# Designing a minibinder against a peptidase M15A domain protein

The target is a peptidase M15A C-terminal domain-containing protein from Betaproteobacteria, possibly represented here by a single domain.

Target sequence: MTPRKPVPALLLRDYYMGRDKLYRSELTRELRANARDTLRRVNRLLRRAGMMRKVSSGWRPAAINAGVPGAAKGSRHLTCLAIDLEDRDGALDAWCLAHLDVLETLGLWLENPQATIGWCHLQTRPPRSGSRVFMP

The binder is a helical minibinder of 75 residues.

Starting sequence: MKYVDAEGLSDDEIMEKYLELIKEAKKKGLEVAIKRYLQKFAEQLLDRYLISGDMKEYKKLFKEFEKKLDKILKE

The target's site includes a polar patch (Arg19, Ser56, Ser57, Arg60, Asp84), a helix and loop stretching from Ile64 to Ala71, and a surface around Glu111, Ile117 and Trp119. The binder starts with its second helix lying across all three. Every structure and binding outcome here is a computed prediction, not a measurement.

Each candidate makes substitutions in the running best, initially the starting design, and is compared with it.

## The second helix and its flanks

Problem: What happens when the binder takes R36I, K40T and E43W together?

Solution: The result is a large predicted loss. Binder Arg36, Lys40 and Glu43 originally form salt bridges with the target: Arg36 with Glu111, Lys40 with Asp84, and Glu43 with Arg19 and Arg60. Without these charges the candidate cannot be placed reliably, though their separate contributions are unresolved.

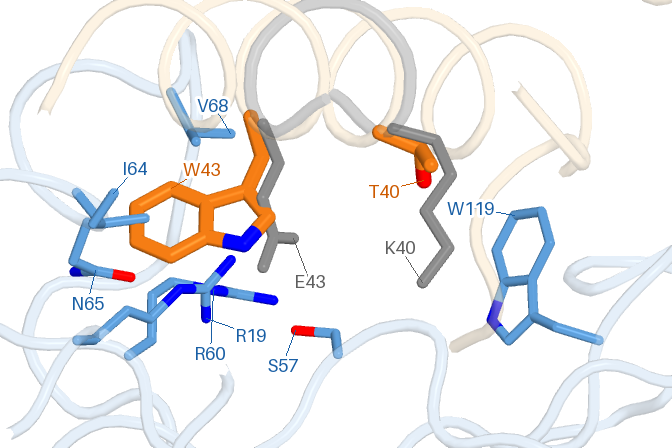
E43W and K40T overlaid on the earlier pose, with old side chains gray, new ones orange, and target residues including Arg19, Arg60 and Trp119 blue. Throughout, dashed lines are the polar contacts of just the one model drawn; the text follows the consensus of the predictions, so the two can differ.

Problem: How does a candidate with Y3F, Q39K and E43I fare?

Solution: The predicted effect is strongly negative, and no trustworthy pose emerges. In the running best, binder Tyr3 rests on target Glu86 and Arg88, while binder Gln39 hydrogen-bonds to the target backbone at Pro69 and Gly70. Adding lysine while removing glutamate may suit the target's arginines poorly.

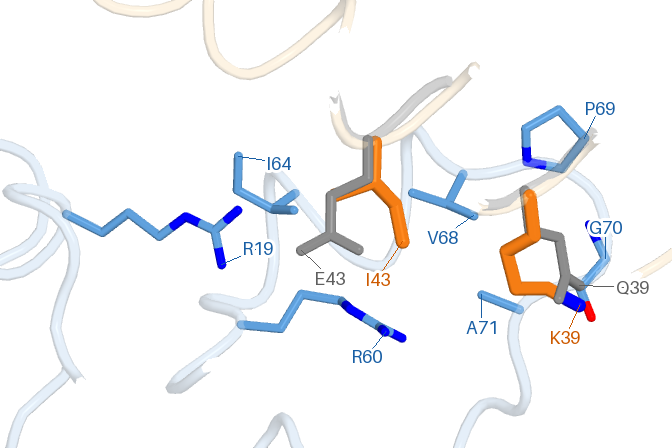
Q39K and E43I overlaid on the earlier pose, near target Arg19, Arg60, Pro69 and Gly70.

Problem: What does F62I do in the binder's third helix?

Solution: It brings a large predicted gain and becomes the running best. Phenylalanine packs against target Pro69, whereas isoleucine only grazes it, and binder Leu50 gains contact with target Ala63. The smaller side chain may let the neighboring helix settle more comfortably.

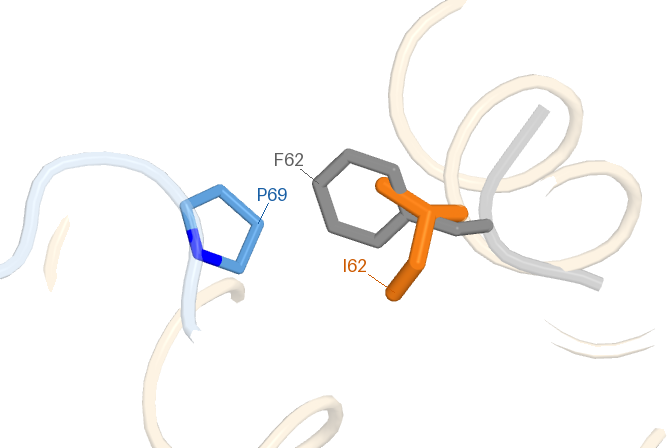
F62I beside target Pro69.

Problem: What follows from M1Q, K2H and R36L?

Solution: A predicted loss follows. Leucine at binder position 36 still meets target Trp119, but gives up arginine's salt bridge to Glu111 and hydrogen bond to the Ala115 backbone. Binder position 2 also loses its backbone hydrogen bond to target Glu86. Nonpolar packing apparently fails to replace these polar links.

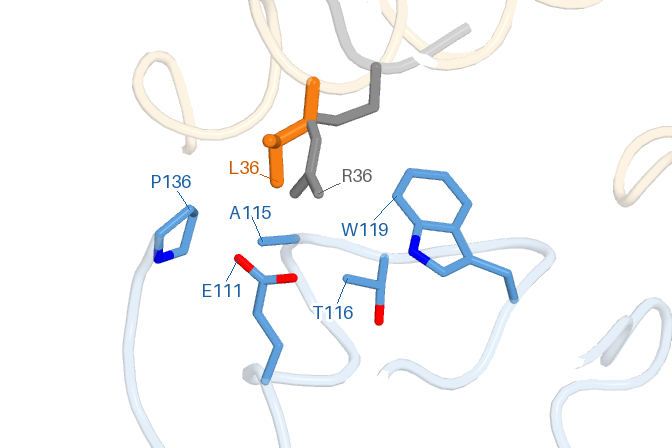
R36L among target Glu111, Ala115, Trp119 and Pro136.

Problem: What is the effect of E43I alone?

Solution: The predicted loss is large. Binder Glu43 pairs with target Arg19 and Arg60 and hydrogen-bonds to Ser57. Isoleucine can do neither, and this substitution by itself leaves no dependable pose, suggesting that the carboxylate anchors the helix.

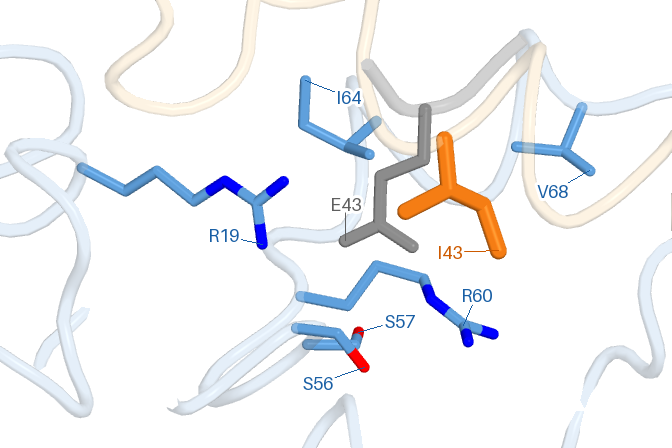
E43I near target Arg19, Ser57 and Arg60.

Problem: How do E43L, L46Q and I51K perform together?

Solution: Their predicted effect is strongly negative, with the binder's placement uncertain. Besides removing the carboxylate, they put polar groups where binder Leu46 meets target Ile64 and Gly67, and where binder Ile51 meets target Leu22. Losing Glu43 could be explanation enough.

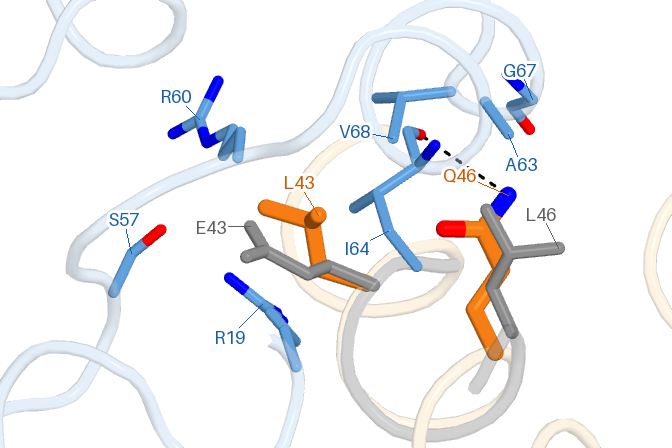
E43L and L46Q near target Arg19, Arg60, Ile64 and Gly67.

## Along target Ile64 and Pro69

Problem: Where do L30I, A33T and A42D lead?

Solution: They lead to a large predicted loss and no reliable pose. Beforehand, binder Leu30 and Ala33 lie against target Ile117, and binder Ala42 against target Pro69. Pressing a charged aspartate onto proline is plausibly costly, although the other substitutions may contribute.

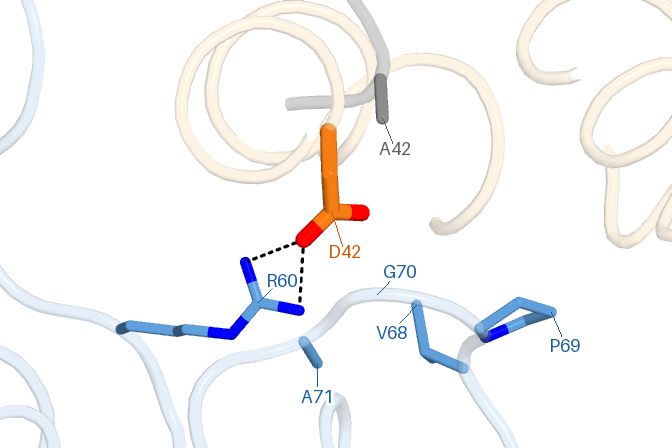
A42D beside target Val68, Pro69 and Gly70.

Problem: What comes of pairing L50A with I62F?

Solution: The pair gives a large predicted loss. Binder Leu50 covers target Ala63 and Ile64, while alanine only skims that area. Binder Phe62 returns to target Pro69, and binder Tyr37 loses its hydrogen bond to the target Ile117 backbone. Undoing F62I may explain much of this, so alanine's own cost is unclear.

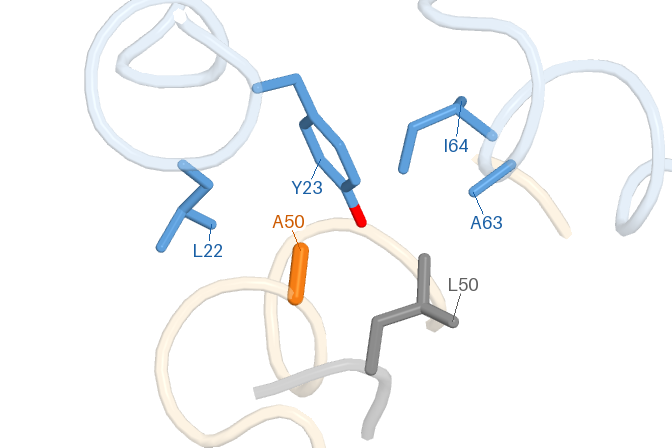
L50A near target Leu22, Tyr23, Ala63 and Ile64.

Problem: How does the second helix respond to L38Y?

Solution: The predicted effect is strongly negative. Both side chains contact target Pro69, but with tyrosine, binder Tyr37 loses its hydrogen bond to target Ile117 and binder Leu50 leaves target Ala63. As at binder position 62, an aromatic ring against this proline may shift the wider interface.

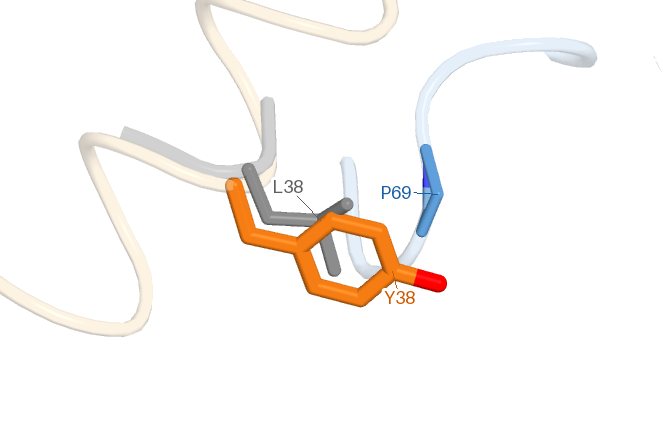
L38Y beside target Pro69.

Problem: What does L50I change?

Solution: The predicted effect is about neutral, and the running best stays. Leucine's packing on target Ala63 and Ile64 gives way to glancing contacts with Tyr23 and Ile64, so a close fit here seems dispensable.

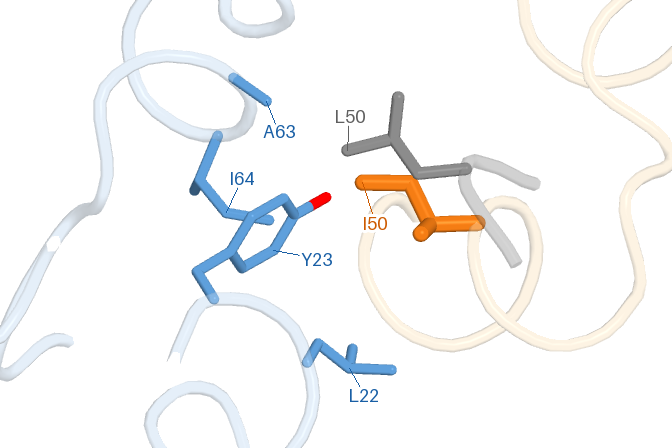
L50I near target Tyr23, Ala63 and Ile64.

Problem: What happens with E43A and Y58D?

Solution: There is a large predicted loss, and the candidate has no convincing placement. Alanine cannot pair with the target's arginines, and binder Tyr58, which hydrogen-bonds to the target Gly67 backbone, is gone too. Given the E43I result, the missing Glu43 is the likelier cause.

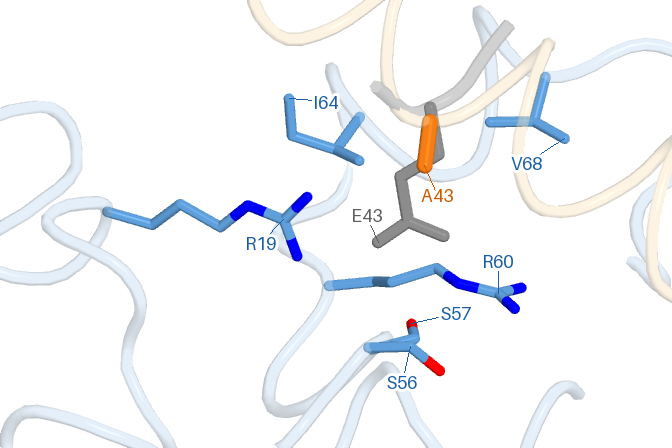
E43A overlaid on the earlier pose, near target Arg19, Ser57 and Arg60.

Problem: How does the combination K2L, R36A and L46F compare?

Solution: Its predicted effect is strongly negative. Binder Ala36 still touches target Trp119 but lacks arginine's links to Glu111 and Ala115, and binder position 2 lets go of target Glu86. Binder Phe46 keeps target Ile64 while exchanging Gly67 for Tyr23. The lost polar links probably matter, though no substitution is isolated.

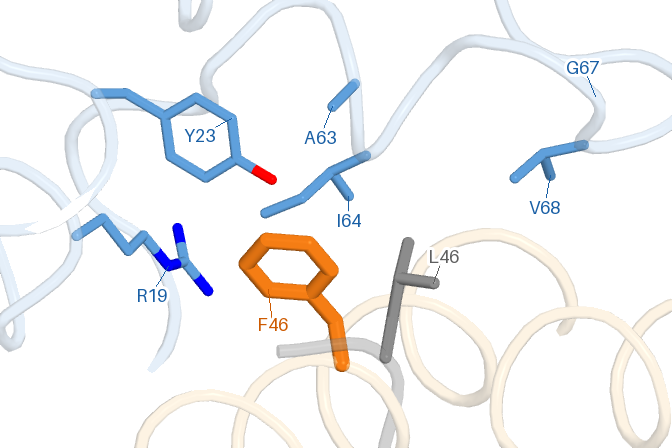
L46F among target Tyr23, Ile64 and Gly67.

Problem: What does Y58S do in the third helix?

Solution: It makes little predicted difference and is not kept. The hydrogen bond to target Gly67 disappears, as do the contacts of binder Leu30 and the Tyr37 hydrogen bond with target Ile117. A new salt bridge between binder Asp5 and target Arg88 may compensate.

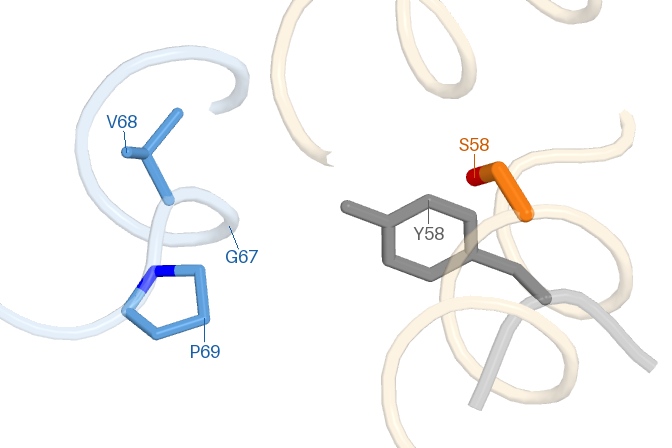
Y58S near target Gly67, Val68 and Pro69.

## The second helix and outlying positions

Problem: What results from M15K, L46I and L50I?

Solution: A predicted gain makes this candidate the running best. Binder Ile46 keeps leucine's contacts with target Ile64 and Gly67 and adds Val68. Binder position 15 has no lasting target contact, and L50I alone is neutral, so the different branching at position 46 is a plausible but unproven cause. The gain comes even though binder Gln39 loses its hydrogen bonds to the target loop, and binder Glu43 loses its bridge to target Arg19 and nears the like-charged Asp84.

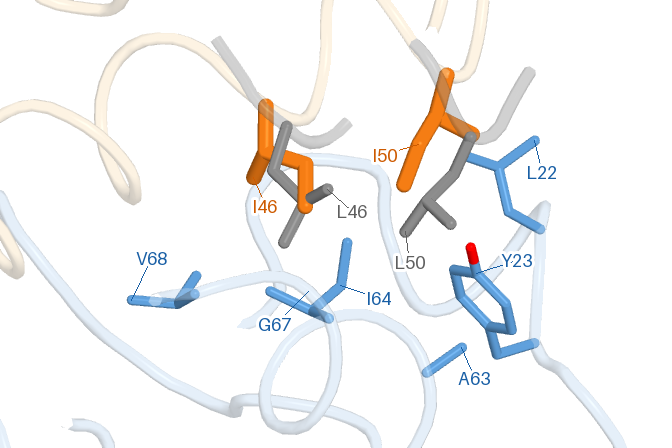
L46I and L50I near target Tyr23, Ile64, Gly67 and Val68.

Problem: How do E7K, I46L and L61K affect the design?

Solution: The predicted effect is negative. Binder Leu46 loses target Val68, and neither new lysine holds a target contact. Binder Glu7's likely repulsion with target Glu86 goes, along with its packing there, while binder Gln39 and Glu43 recover their earlier bonds. That these recoveries fall short fits a preference for Ile46, though the lysines may carry their own cost.

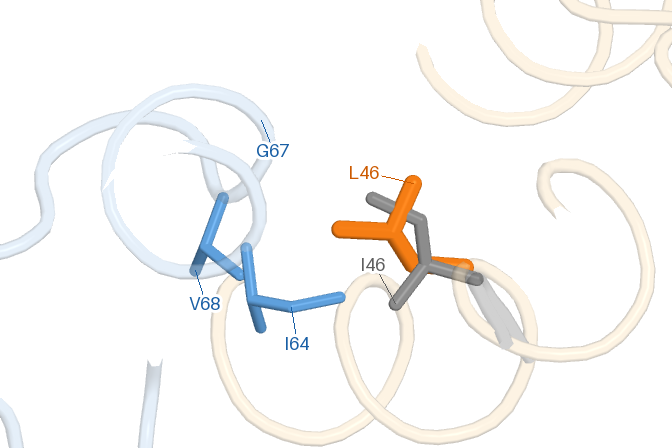
I46L beside target Ile64, Gly67 and Val68.

Problem: What if E7K and I46L come with L38Y?

Solution: This time the predicted loss is large. Binder position 46 again loses target Val68, binder Tyr38 sits on target Pro69, and binder Leu30 leaves target Ile117. Because L38Y is strongly unfavorable alone, the tyrosine probably deepens the loss.

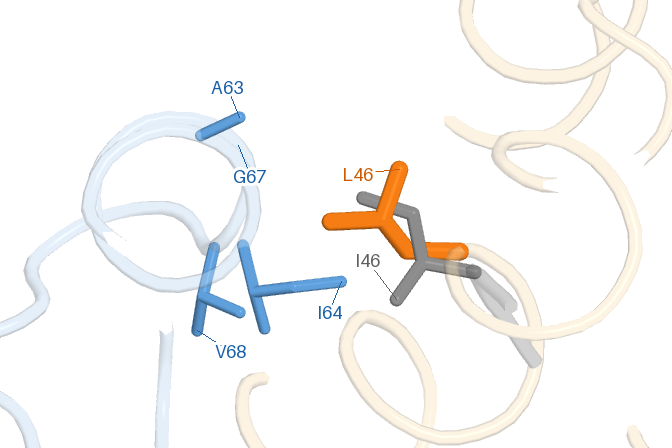
I46L with target Ala63, Ile64, Gly67 and Val68.

Problem: What do S10T and Q39M produce?

Solution: They produce a predicted gain, and both are carried forward. Binder Met39 retains glutamine's packing on target Val68 and Ala71 and adds Gly70. Since glutamine's hydrogen bonds to this loop are already absent, a flexible nonpolar chain may fit better. Binder Glu43 regains its bridge to target Arg19, and binder Ala6 and Tyr37 gain packing on target Lys54 and Ile117, respectively. Binder position 10 makes no persistent target contact, but could act indirectly.

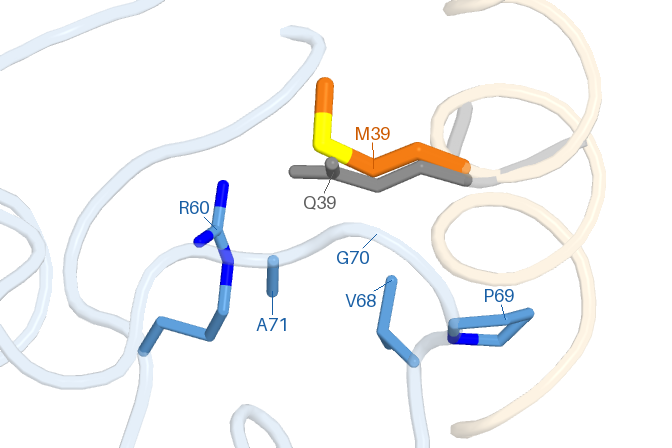
Q39M beside target Val68, Pro69, Gly70 and Ala71.

## The whole interface

The best design overall carries S10T, M15K, Q39M, L46I, L50I and F62I. It shows a large predicted gain over the start, with a confidently modeled interface.

Final sequence: MKYVDAEGLTDDEIKEKYLELIKEAKKKGLEVAIKRYLMKFAEQLIDRYIISGDMKEYKKLIKEFEKKLDKILKE

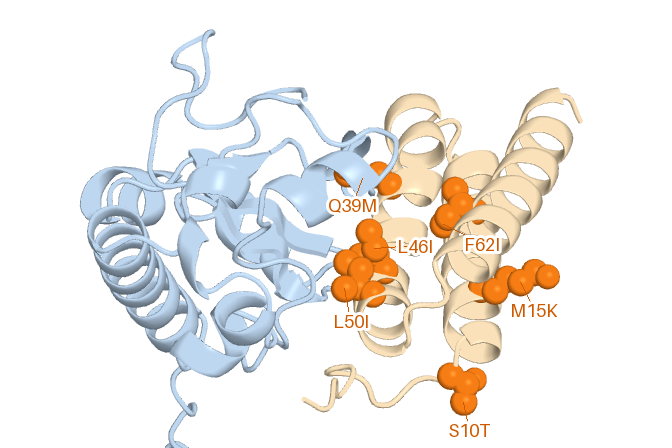
The final complex, with the target pale blue, the binder pale orange, and side chains that differ from the start as orange spheres.

The predictions favor a second helix that matches the target's charges. The clearest requirement is binder Glu43, facing target Arg19, Arg60 and Ser57: every candidate replacing it loses a reliable pose. They also favor keeping binder Arg36 opposite target Glu111 and binder Lys40 opposite target Asp84, although that evidence comes only from combined substitutions.

Around these charges, the favored side chains are nonpolar and modest in size: binder Met39 along target Val68 to Ala71, binder Ile46 against target Ile64 and Val68, and binder Leu38 and Ala42 against target Pro69, with isoleucine at binder position 62. Binder position 50 accepts leucine or isoleucine, and position 58 tyrosine or serine. For predicted binding, avoid trading the helix's salt bridges for hydrophobic contacts, and keep aromatic rings at binder positions 38 and 62, and probably a charge at position 42, away from target Pro69.